Substitutions in a nanobody against a bacterial CdiA-CT RNase A domain

The surface covered by the binder was a stretch of beta strands and neighbouring loops on a CdiA-CT RNase A domain-containing protein from Clostridium. It mixed hydrophobic side chains with charged groups and exposed backbone. The binder, a nanobody, met it mostly through its CDR3 loop.

Target sequence: MDEELLQRLASNSKITATSIFTDDIMADFVVNSALKDSGNVTKINNWLSNGEKGNLPISYTGDKIIGRGVQQGSNVVENFKNAKIILKNNGKGGFNILTSYPAK

Starting binder: QVQLVESGGGSVQAGGSLRLSCAASGNTSSIKLMGWFRQAPGKEREGVAALNTDSGTTYYADSVKGRFTVSLDNAKNTVYLQMNSLKPEDTALYYCAATNDVDDLRPFNELLYSYWGQGTQVTVSA

Here is the predicted structure of the unmutated complex.
């Protein structure tokens, strides 16, 4: 996990930060929890009903460590409890998960 | 929905200056981060500068620090990119983009941005 984070930064100086979930089970839990959150459900429903074609970022906020990340120019890998999930409108009245990652 | 319209592109000699404008219209009160991206021929699009509309915090790519300045006129819902000391390598199609979310760690993550302009061309001759 930490080795992969440092390799990502070393291989691309244009990336300002990188992060990874502790495992796939945690990633699935975080994404599913974000999709059930009432505030996020409202955002998703408005986004779909308005016919917006751009991506929709939604947030997960939690009390437990769900991942780790590091900023470019830092040696310090940090623990994260929160995440962002980015949705893409599928053009058919629904959406796909475009990406998700731990965040501050 | 938000619409973004860029203007101010053009041709200039190296060492010159240009000011790009991006006028936002529609549901602009929801915008939290506005950014400038650019794409040179044969290259991937890259972040140039971004501004958090709530805090005023600005972000710059290393290649433009000290030369470019991003600013916001809230009364006009317009973000500007002042480009000074222009170099031939600044030649690109420049895009304005906006999102209702902020990522201080990844201000140039293109996937975060929900709204994009059509772009304005900047050409810097040697």
């Amino acid at each position: 996990m930490d080795e992969e984070l440092l390799q990502r930064l070393a291989s691309n100086s244009k990336i300002t930060a990188t992060s990874i979930f502790t495992d796939d089970i945690m990633a699935d839990f975080v994404v599913n929890s974000a999709l059930k959150d009432s505030g996020n459900v409202t955002k998703i429903n408005n986004w779909l009903s308005n016919g917006e074609k751009g991506n929709l970022p939604i947030s997960y906020t939690g009390d437990k460590i769900i991942g780790r990340g590091v900023q470019q120019g830092s040696n310090v890998v940090e623990n994260f409890k929160n995440a962002k999930i980015i949705l893409k409108n599928n053009g058919k009245g629904g959406f796909n998960i475009l990406t998700s990652y731990p965040a501050k | 929905q938000v619409q973004l319209v860029e203007s101010g592109g053009g041709s200039v000699q190296a060492g010159g200056s240009l000011r790009l404008s991006c006028a936002a219209s529609g549901n602009t009160s929801s915008i939290k981060l506005m950014g400038w991206f650019r794409q040179a021929p044969g290259k991937e699009r890259e972040g140039v500068a971004a501004l958090n509309t709530d805090s005023g915090t600005t972000y710059y790519a290393d290649s433009v620090k000290g030369r470019f300045t991003v600013s916001l006129d809230n009364a006009k819902n317009t973000v500007y990119l002042q480009m000074n000391s222009l170099k031939p390598e600044d030649t690109a199609l420049y895009y304005c983009a906006a999102t209702n979310d902020v990522d201080d760690l990844r201000p140039f993550n293109e996937l975060l941005y929900s709204y994009w302009g059509q772009g304005t061309q900047v050409t810097v001759s040697a």

Every structure and binding outcome here came from computation, not experiment. Numbering runs sequentially along each chain, without an antibody numbering scheme. Each design was made from, and compared with, the best one so far, called the parent sequence. All substitutions were in the binder's CDR3.

1. The first design combined L105->V and L111->G. L105 had lain against target A17, Q71, F80 and K104, and L111 against target I86 and L98; their backbones hydrogen-bonded to target T16 and N55, respectively. The pair greatly weakened predicted binding and was dropped. The binder could not be placed reliably, so no new contacts could be read. Lost hydrophobic bulk or a looser loop may have been responsible.

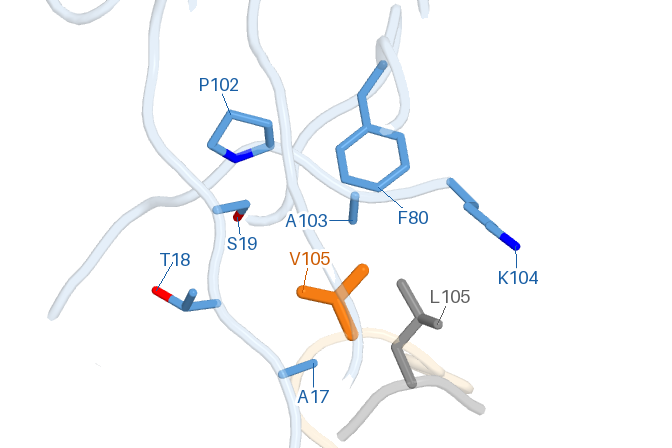
L105->V near target A17, F80 and K104, with the old side chain in gray, the new one in orange and target residues in blue. Throughout, dashed lines are the polar contacts of just the one model drawn; the discussion ignores those that don't recur across predictions.

2. D101->E lengthened an acid that had touched target P57 and formed a salt bridge with target K84. Relative to the parent sequence, this made a better predicted binder, and it was carried forward. Glutamate kept those contacts, hydrogen-bonded to target S59 and formed a salt bridge with target K43. Its extra methylene probably brought the carboxylate within reach of these partners.

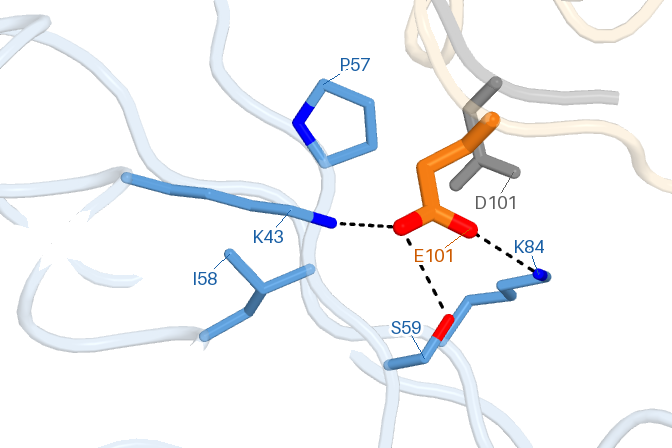
D101->E with target K43, P57, S59 and K84.

3. L105->I rearranged the side chain resting against target A17, Q71, F80 and K104. The design was expected to bind about as well as the parent sequence, which was retained. Isoleucine reproduced leucine's contacts, including the backbone bond to target T16, suggesting that branching mattered little at this size.

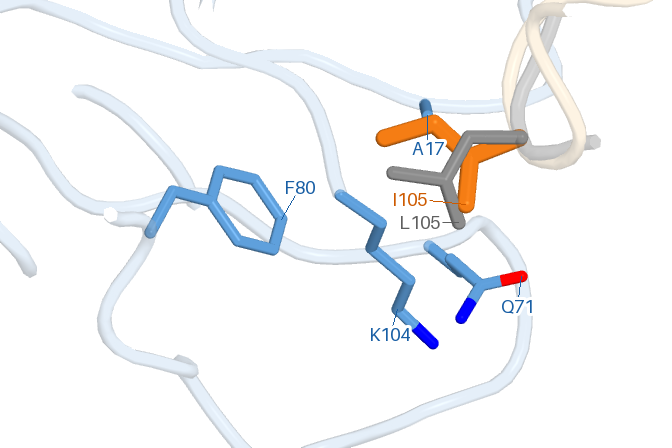
L105->I with target A17, Q71, F80 and K104.

4. S114->R replaced a serine that had hydrogen-bonded to the backbone of target N55. The prediction was a gain in binding, and this became the parent sequence. Arginine formed a salt bridge with target E52 and lay along target L56. Elsewhere, binder N100 engaged target P57 and binder Q1 settled against target N50, while binder L111 left target I86. A long, positive side chain seemed to suit the nearby acid.

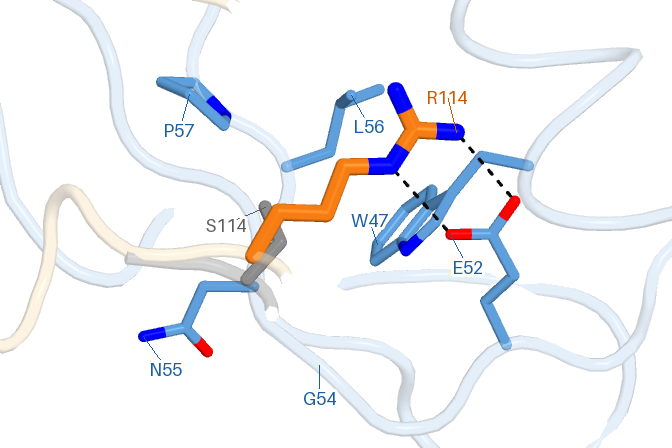
S114->R with target E52, N55, L56 and P57.

5. R106->S shortened an arginine that had contacted target A17, T18 and Y101 and hydrogen-bonded to target S19. The substitution weakened modelled binding and was not kept. Serine only grazed target T16 and A17, and binder L112 lost target P57. Serine was probably too short to replace either arginine's packing or its polar tip.

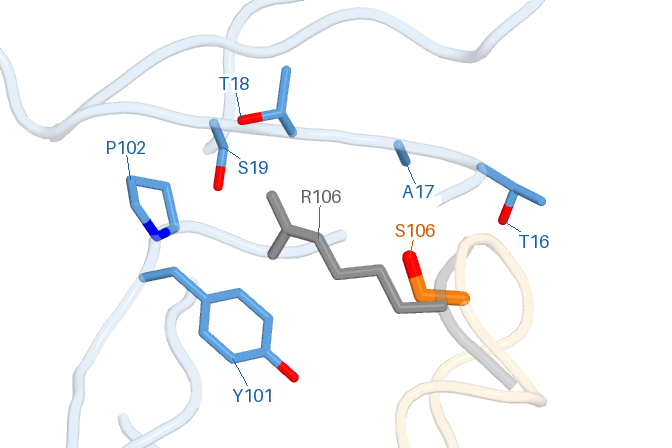
R106->S with target A17, T18, S19 and Y101.

6. L105->S was paired with R106->F. The leucine had touched target Q71, F80 and K104, and the arginine target A17, T18, S19 and Y101. This made a much poorer predicted binder than the parent sequence, which stayed in place. S105 only brushed its surroundings and lost the backbone bond to target T16. F106 covered arginine's patch without the hydrogen bond, and binder N100 left target P57. Either substitution could have contributed.

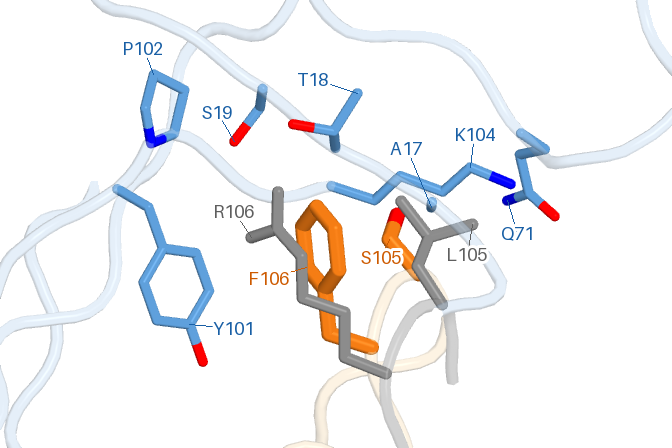
L105->S and R106->F with target A17, S19, Q71, Y101 and K104.

7. Next came L105->W with L111->N, replacing leucines that had rested against target Q71, F80 and K104 and against target L98, respectively. The design was expected to bind better than the parent sequence, and both substitutions were carried forward. Tryptophan kept leucine's contacts and spread over target A17, G69, V70 and E78. N111 preserved the L98 contact and the backbone bond to target N55, while binder L112 gained target K84. The broad indole ring was a plausible source of the gain, although the paired change could not establish that.

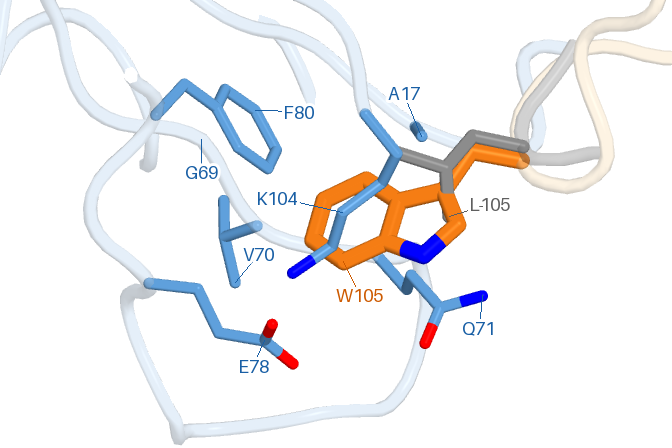
L105->W with target A17, G69, V70, Q71, E78, F80 and K104.

8. V102->I was combined with L112->M. The valine's backbone had hydrogen-bonded to target K84, and the leucine had touched target P57 and K84. Predicted binding was essentially unchanged, so neither was adopted. I102 kept the backbone bond and M112 shifted to target I86, while binder D103 lost its hydrogen bond to target Y101. One hydrophobic contact may have stood in for another.

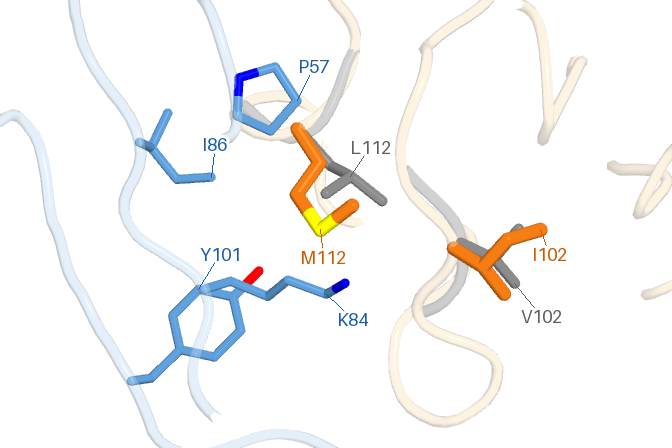
V102->I and L112->M with target P57, K84, I86 and Y101.

9. R106->I removed the charge from a residue that had lain against target A17 and Y101 and hydrogen-bonded to target S19. It weakened computed binding and was set aside. Isoleucine preserved the packing but could not bond to S19, and binder N100 and L112 both lost interactions with target P57. Hydrophobic contact alone apparently could not replace arginine.

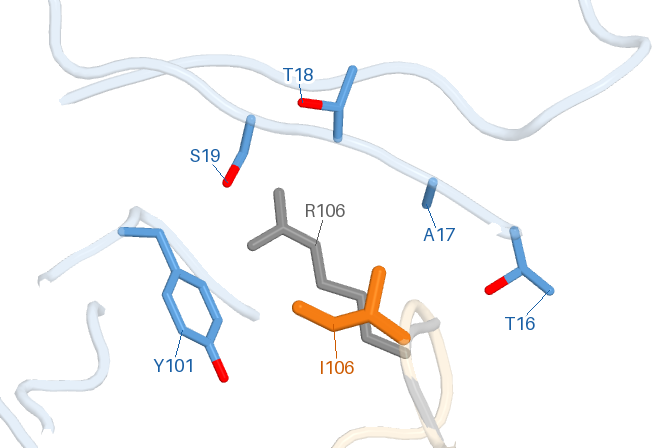
R106->I with target A17, S19 and Y101.

10. N111->S shrank a residue that had touched target L98 and bonded through its backbone to target N55. The result was a roughly equivalent predicted binder, and the parent sequence stood. Serine kept the backbone bond and touched target I86 instead of L98. The main chain probably did much of the work here.

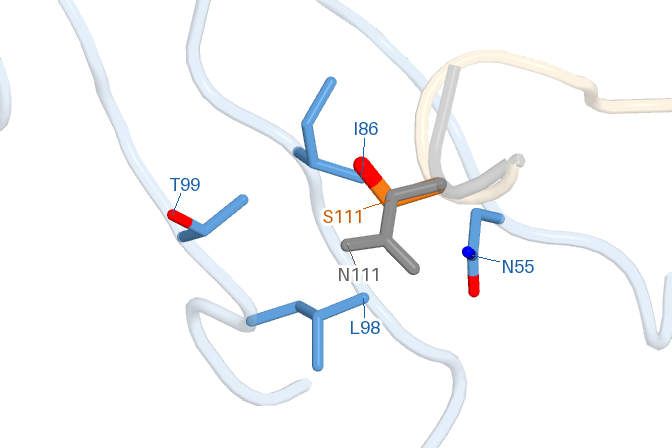
N111->S with target N55, I86 and L98.

11. W105->T removed the ring that had spanned target A17, G69, V70, Q71, E78, F80 and K104. The design was expected to fall short of the parent sequence in binding, and it was discarded. Threonine reached only Q71 and K104 and lost the backbone bond to target T16, while binder L112 left target P57 and K84. This single substitution supported the idea that the patch favored a large side chain.

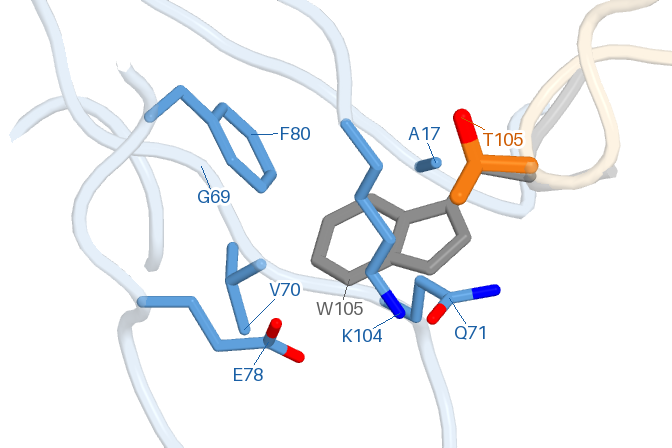
W105->T with target G69, V70, Q71, F80 and K104.

12. E101->W replaced the acid that, in the parent sequence, touched target P57, hydrogen-bonded to target S59 and paired with target K84. The prediction was a large loss of binding, so glutamate stayed. Tryptophan lay against the same residues without the hydrogen bond or salt bridge, and binder N100 and L112 withdrew from P57. Bulk seemed a poor substitute for negative charge beside this lysine.

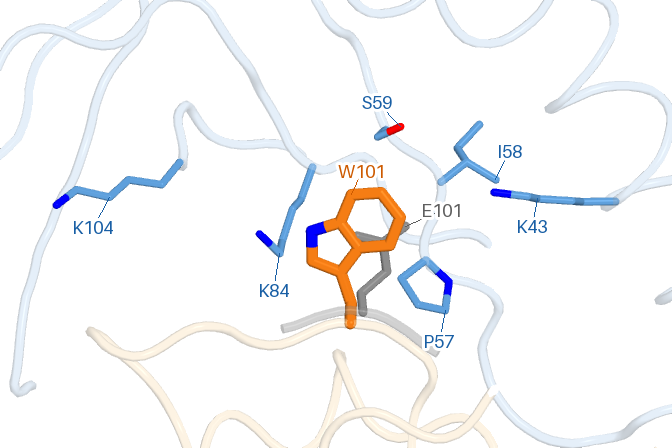
E101->W with target K43, P57, S59 and K84.

13. W105->F came with R114->S. The tryptophan had covered the patch around target F80, and the arginine had paired with target E52 and touched target N55 and L56. Together they greatly weakened predicted binding and were dropped. F105 shifted toward target T18 and S19, losing target E78 and the backbone bond to target T16, while binder R106 lost its bond to S19. S114 bonded to the N55 backbone but made no salt bridge. Since design 4 had favored arginine over serine, phenylalanine's share of the loss was uncertain.

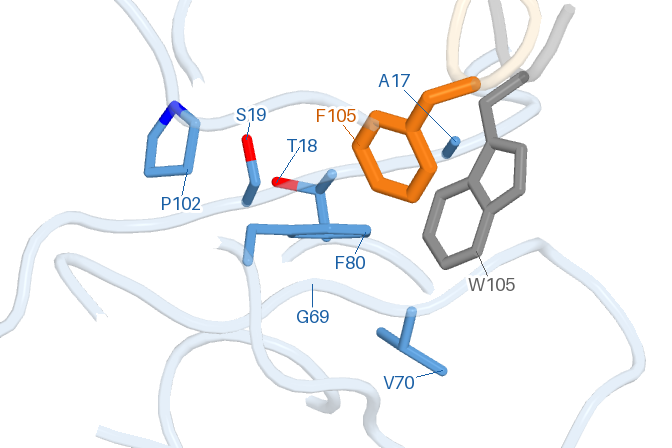
W105->F with target A17, T18, S19, V70 and F80.

14. N100->F was joined with R114->Q. The asparagine had touched target P57 and hydrogen-bonded to its backbone, and the arginine had formed the salt bridge with target E52. This made a poorer predicted binder than the parent sequence, and neither was kept. F100 found no stable contact, while Q114 touched P57 and held E52 by a hydrogen bond. Giving up the charge pair may have been costly, but so may the loss of contact at binder position 100.

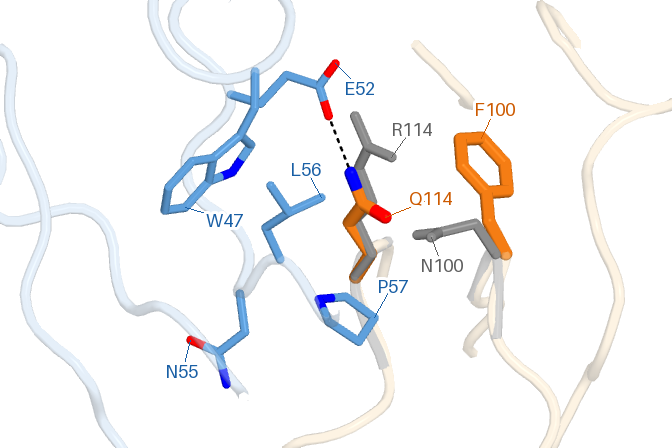
N100->F and R114->Q with target E52, N55, L56 and P57.

15. V102->I was then tried alone, at a position whose contact had been a backbone bond to target K84. The design was expected to bind about as well as the parent sequence, so valine remained. The bond persisted, although binder L112 slipped off K84. With no side-chain contact to the target, an extra carbon probably had little to change.

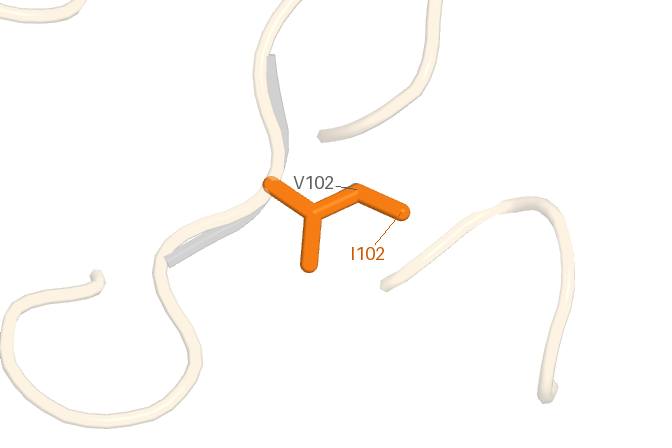
V102->I, with no target residue close enough to be drawn.

16. V102->G removed the side chain from that same residue, whose backbone had bonded to target K84. The predicted effect was a large loss of binding, and the design was rejected. The contacts did not explain it: the bond survived, and the loss of binder L112's contact with K84 had been tolerated in design 15. Valine and isoleucine both branch close to the backbone and may have held the loop in a shape that flexible glycine could not maintain.

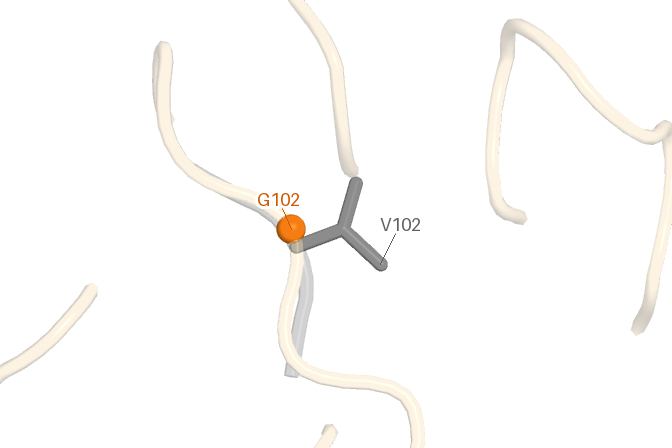
V102->G, with no target residue near enough to be shown.

17. R106->K was combined with N111->F. The arginine had touched target A17 and Y101 and bonded to target S19; the asparagine had touched target L98 and bonded through its backbone to target N55. The pair weakened modelled binding and was not retained. Lysine kept the charge and packing but missed S19, while F111 kept asparagine's contacts and added target I86. The missing bond fitted the other substitutions at 106, though a cost from phenylalanine could not be excluded.

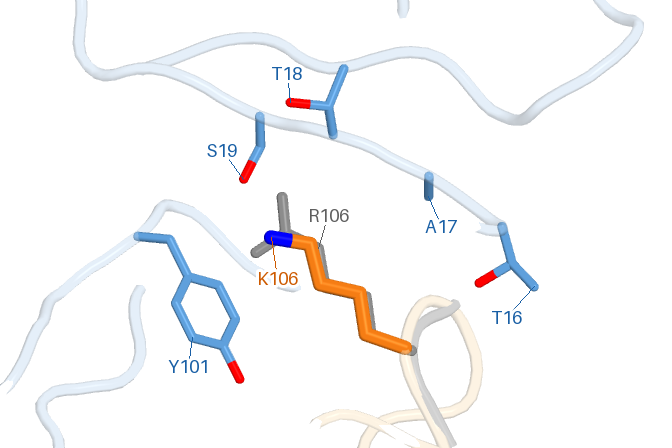
R106->K with target A17, S19 and Y101.

18. N100->I replaced the amide that had touched target P57 and hydrogen-bonded to its backbone. This gave a predicted binder about equal to the parent sequence, which was kept. Isoleucine stayed against P57 without the hydrogen bond, and binder L112 lost target K84. The bond appeared dispensable, perhaps because hydrophobic contact with the proline compensated.

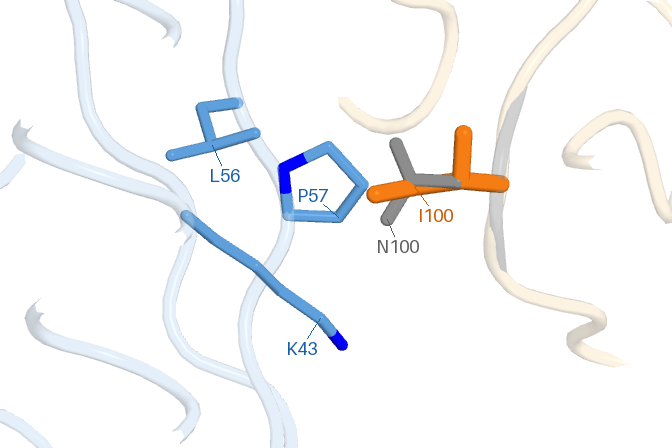
N100->I with target K43, L56 and P57.

19. D103->S was paired with R106->L. The aspartate had touched target K84 and hydrogen-bonded to target Y101, and the arginine had touched Y101 and target A17 while bonding to target S19. The design was expected to bind far less well than the parent sequence and was discarded. S103 made no lasting contact, and L106 kept the packing without the hydrogen bond. Binder W105 also lost its bond to target T16, and binder N100 left target P57. The loop may have loosened as a whole, with neither substitution separable as the cause.

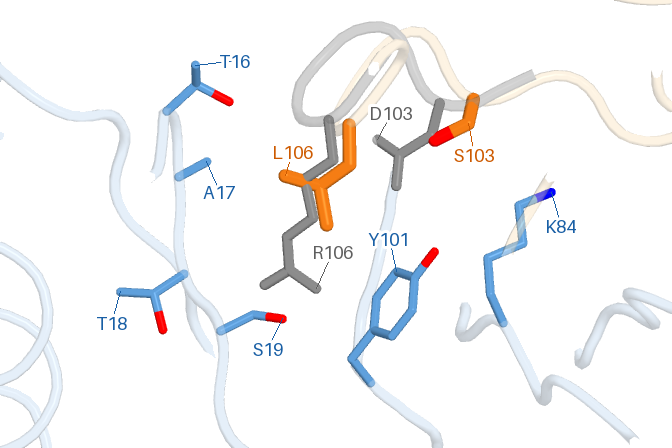
D103->S and R106->L with target A17, S19, K84 and Y101.

The best overall was design 7, carrying D101->E, L105->W, L111->N and S114->R. Its interface was modelled with confidence, and its predicted binding was far better than that of the starting binder.

Final binder: QVQLVESGGGSVQAGGSLRLSCAASGNTSSIKLMGWFRQAPGKEREGVAALNTDSGTTYYADSVKGRFTVSLDNAKNTVYLQMNSLKPEDTALYYCAATNEVDDWRPFNENLYRYWGQGTQVTVSA

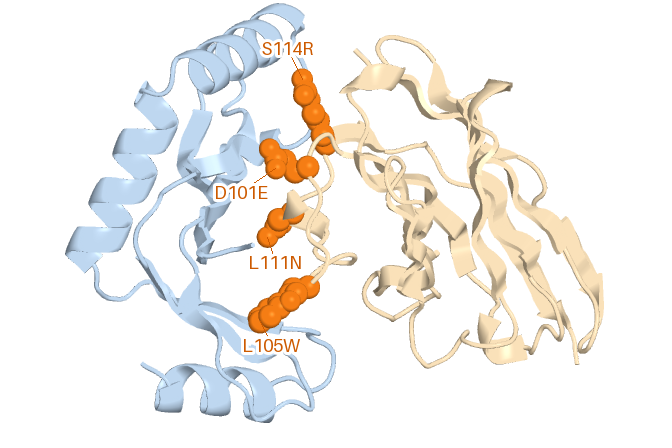
The whole final complex, with the target in pale blue, the binder in pale orange and side chains that differ from the start as orange spheres.

For this target, the predictions favored a CDR3 with a broad hydrophobic anchor flanked by well-placed charges. At binder position 105 they favored tryptophan, covering the target patch around V70, Q71 and F80. They favored glutamate at binder 101, reaching target S59 and K84, and arginine at binder 114, pairing with target E52. Arginine was also preferred at binder 106, where no replacement kept the hydrogen bond to target S19. Binder 102 suited valine or isoleucine, probably to support the loop.

There was more latitude at binder 100 (asparagine or isoleucine), 111 (asparagine or serine) and probably 112 (leucine or methionine). Binder D103 and N109 both bonded to target Y101, but neither was tested alone. The predictions argued against small side chains at binder 105 and 106, glycine at 102, and trading the charges at 101, 106 or 114 for neutral residues, even ones that still touched the target.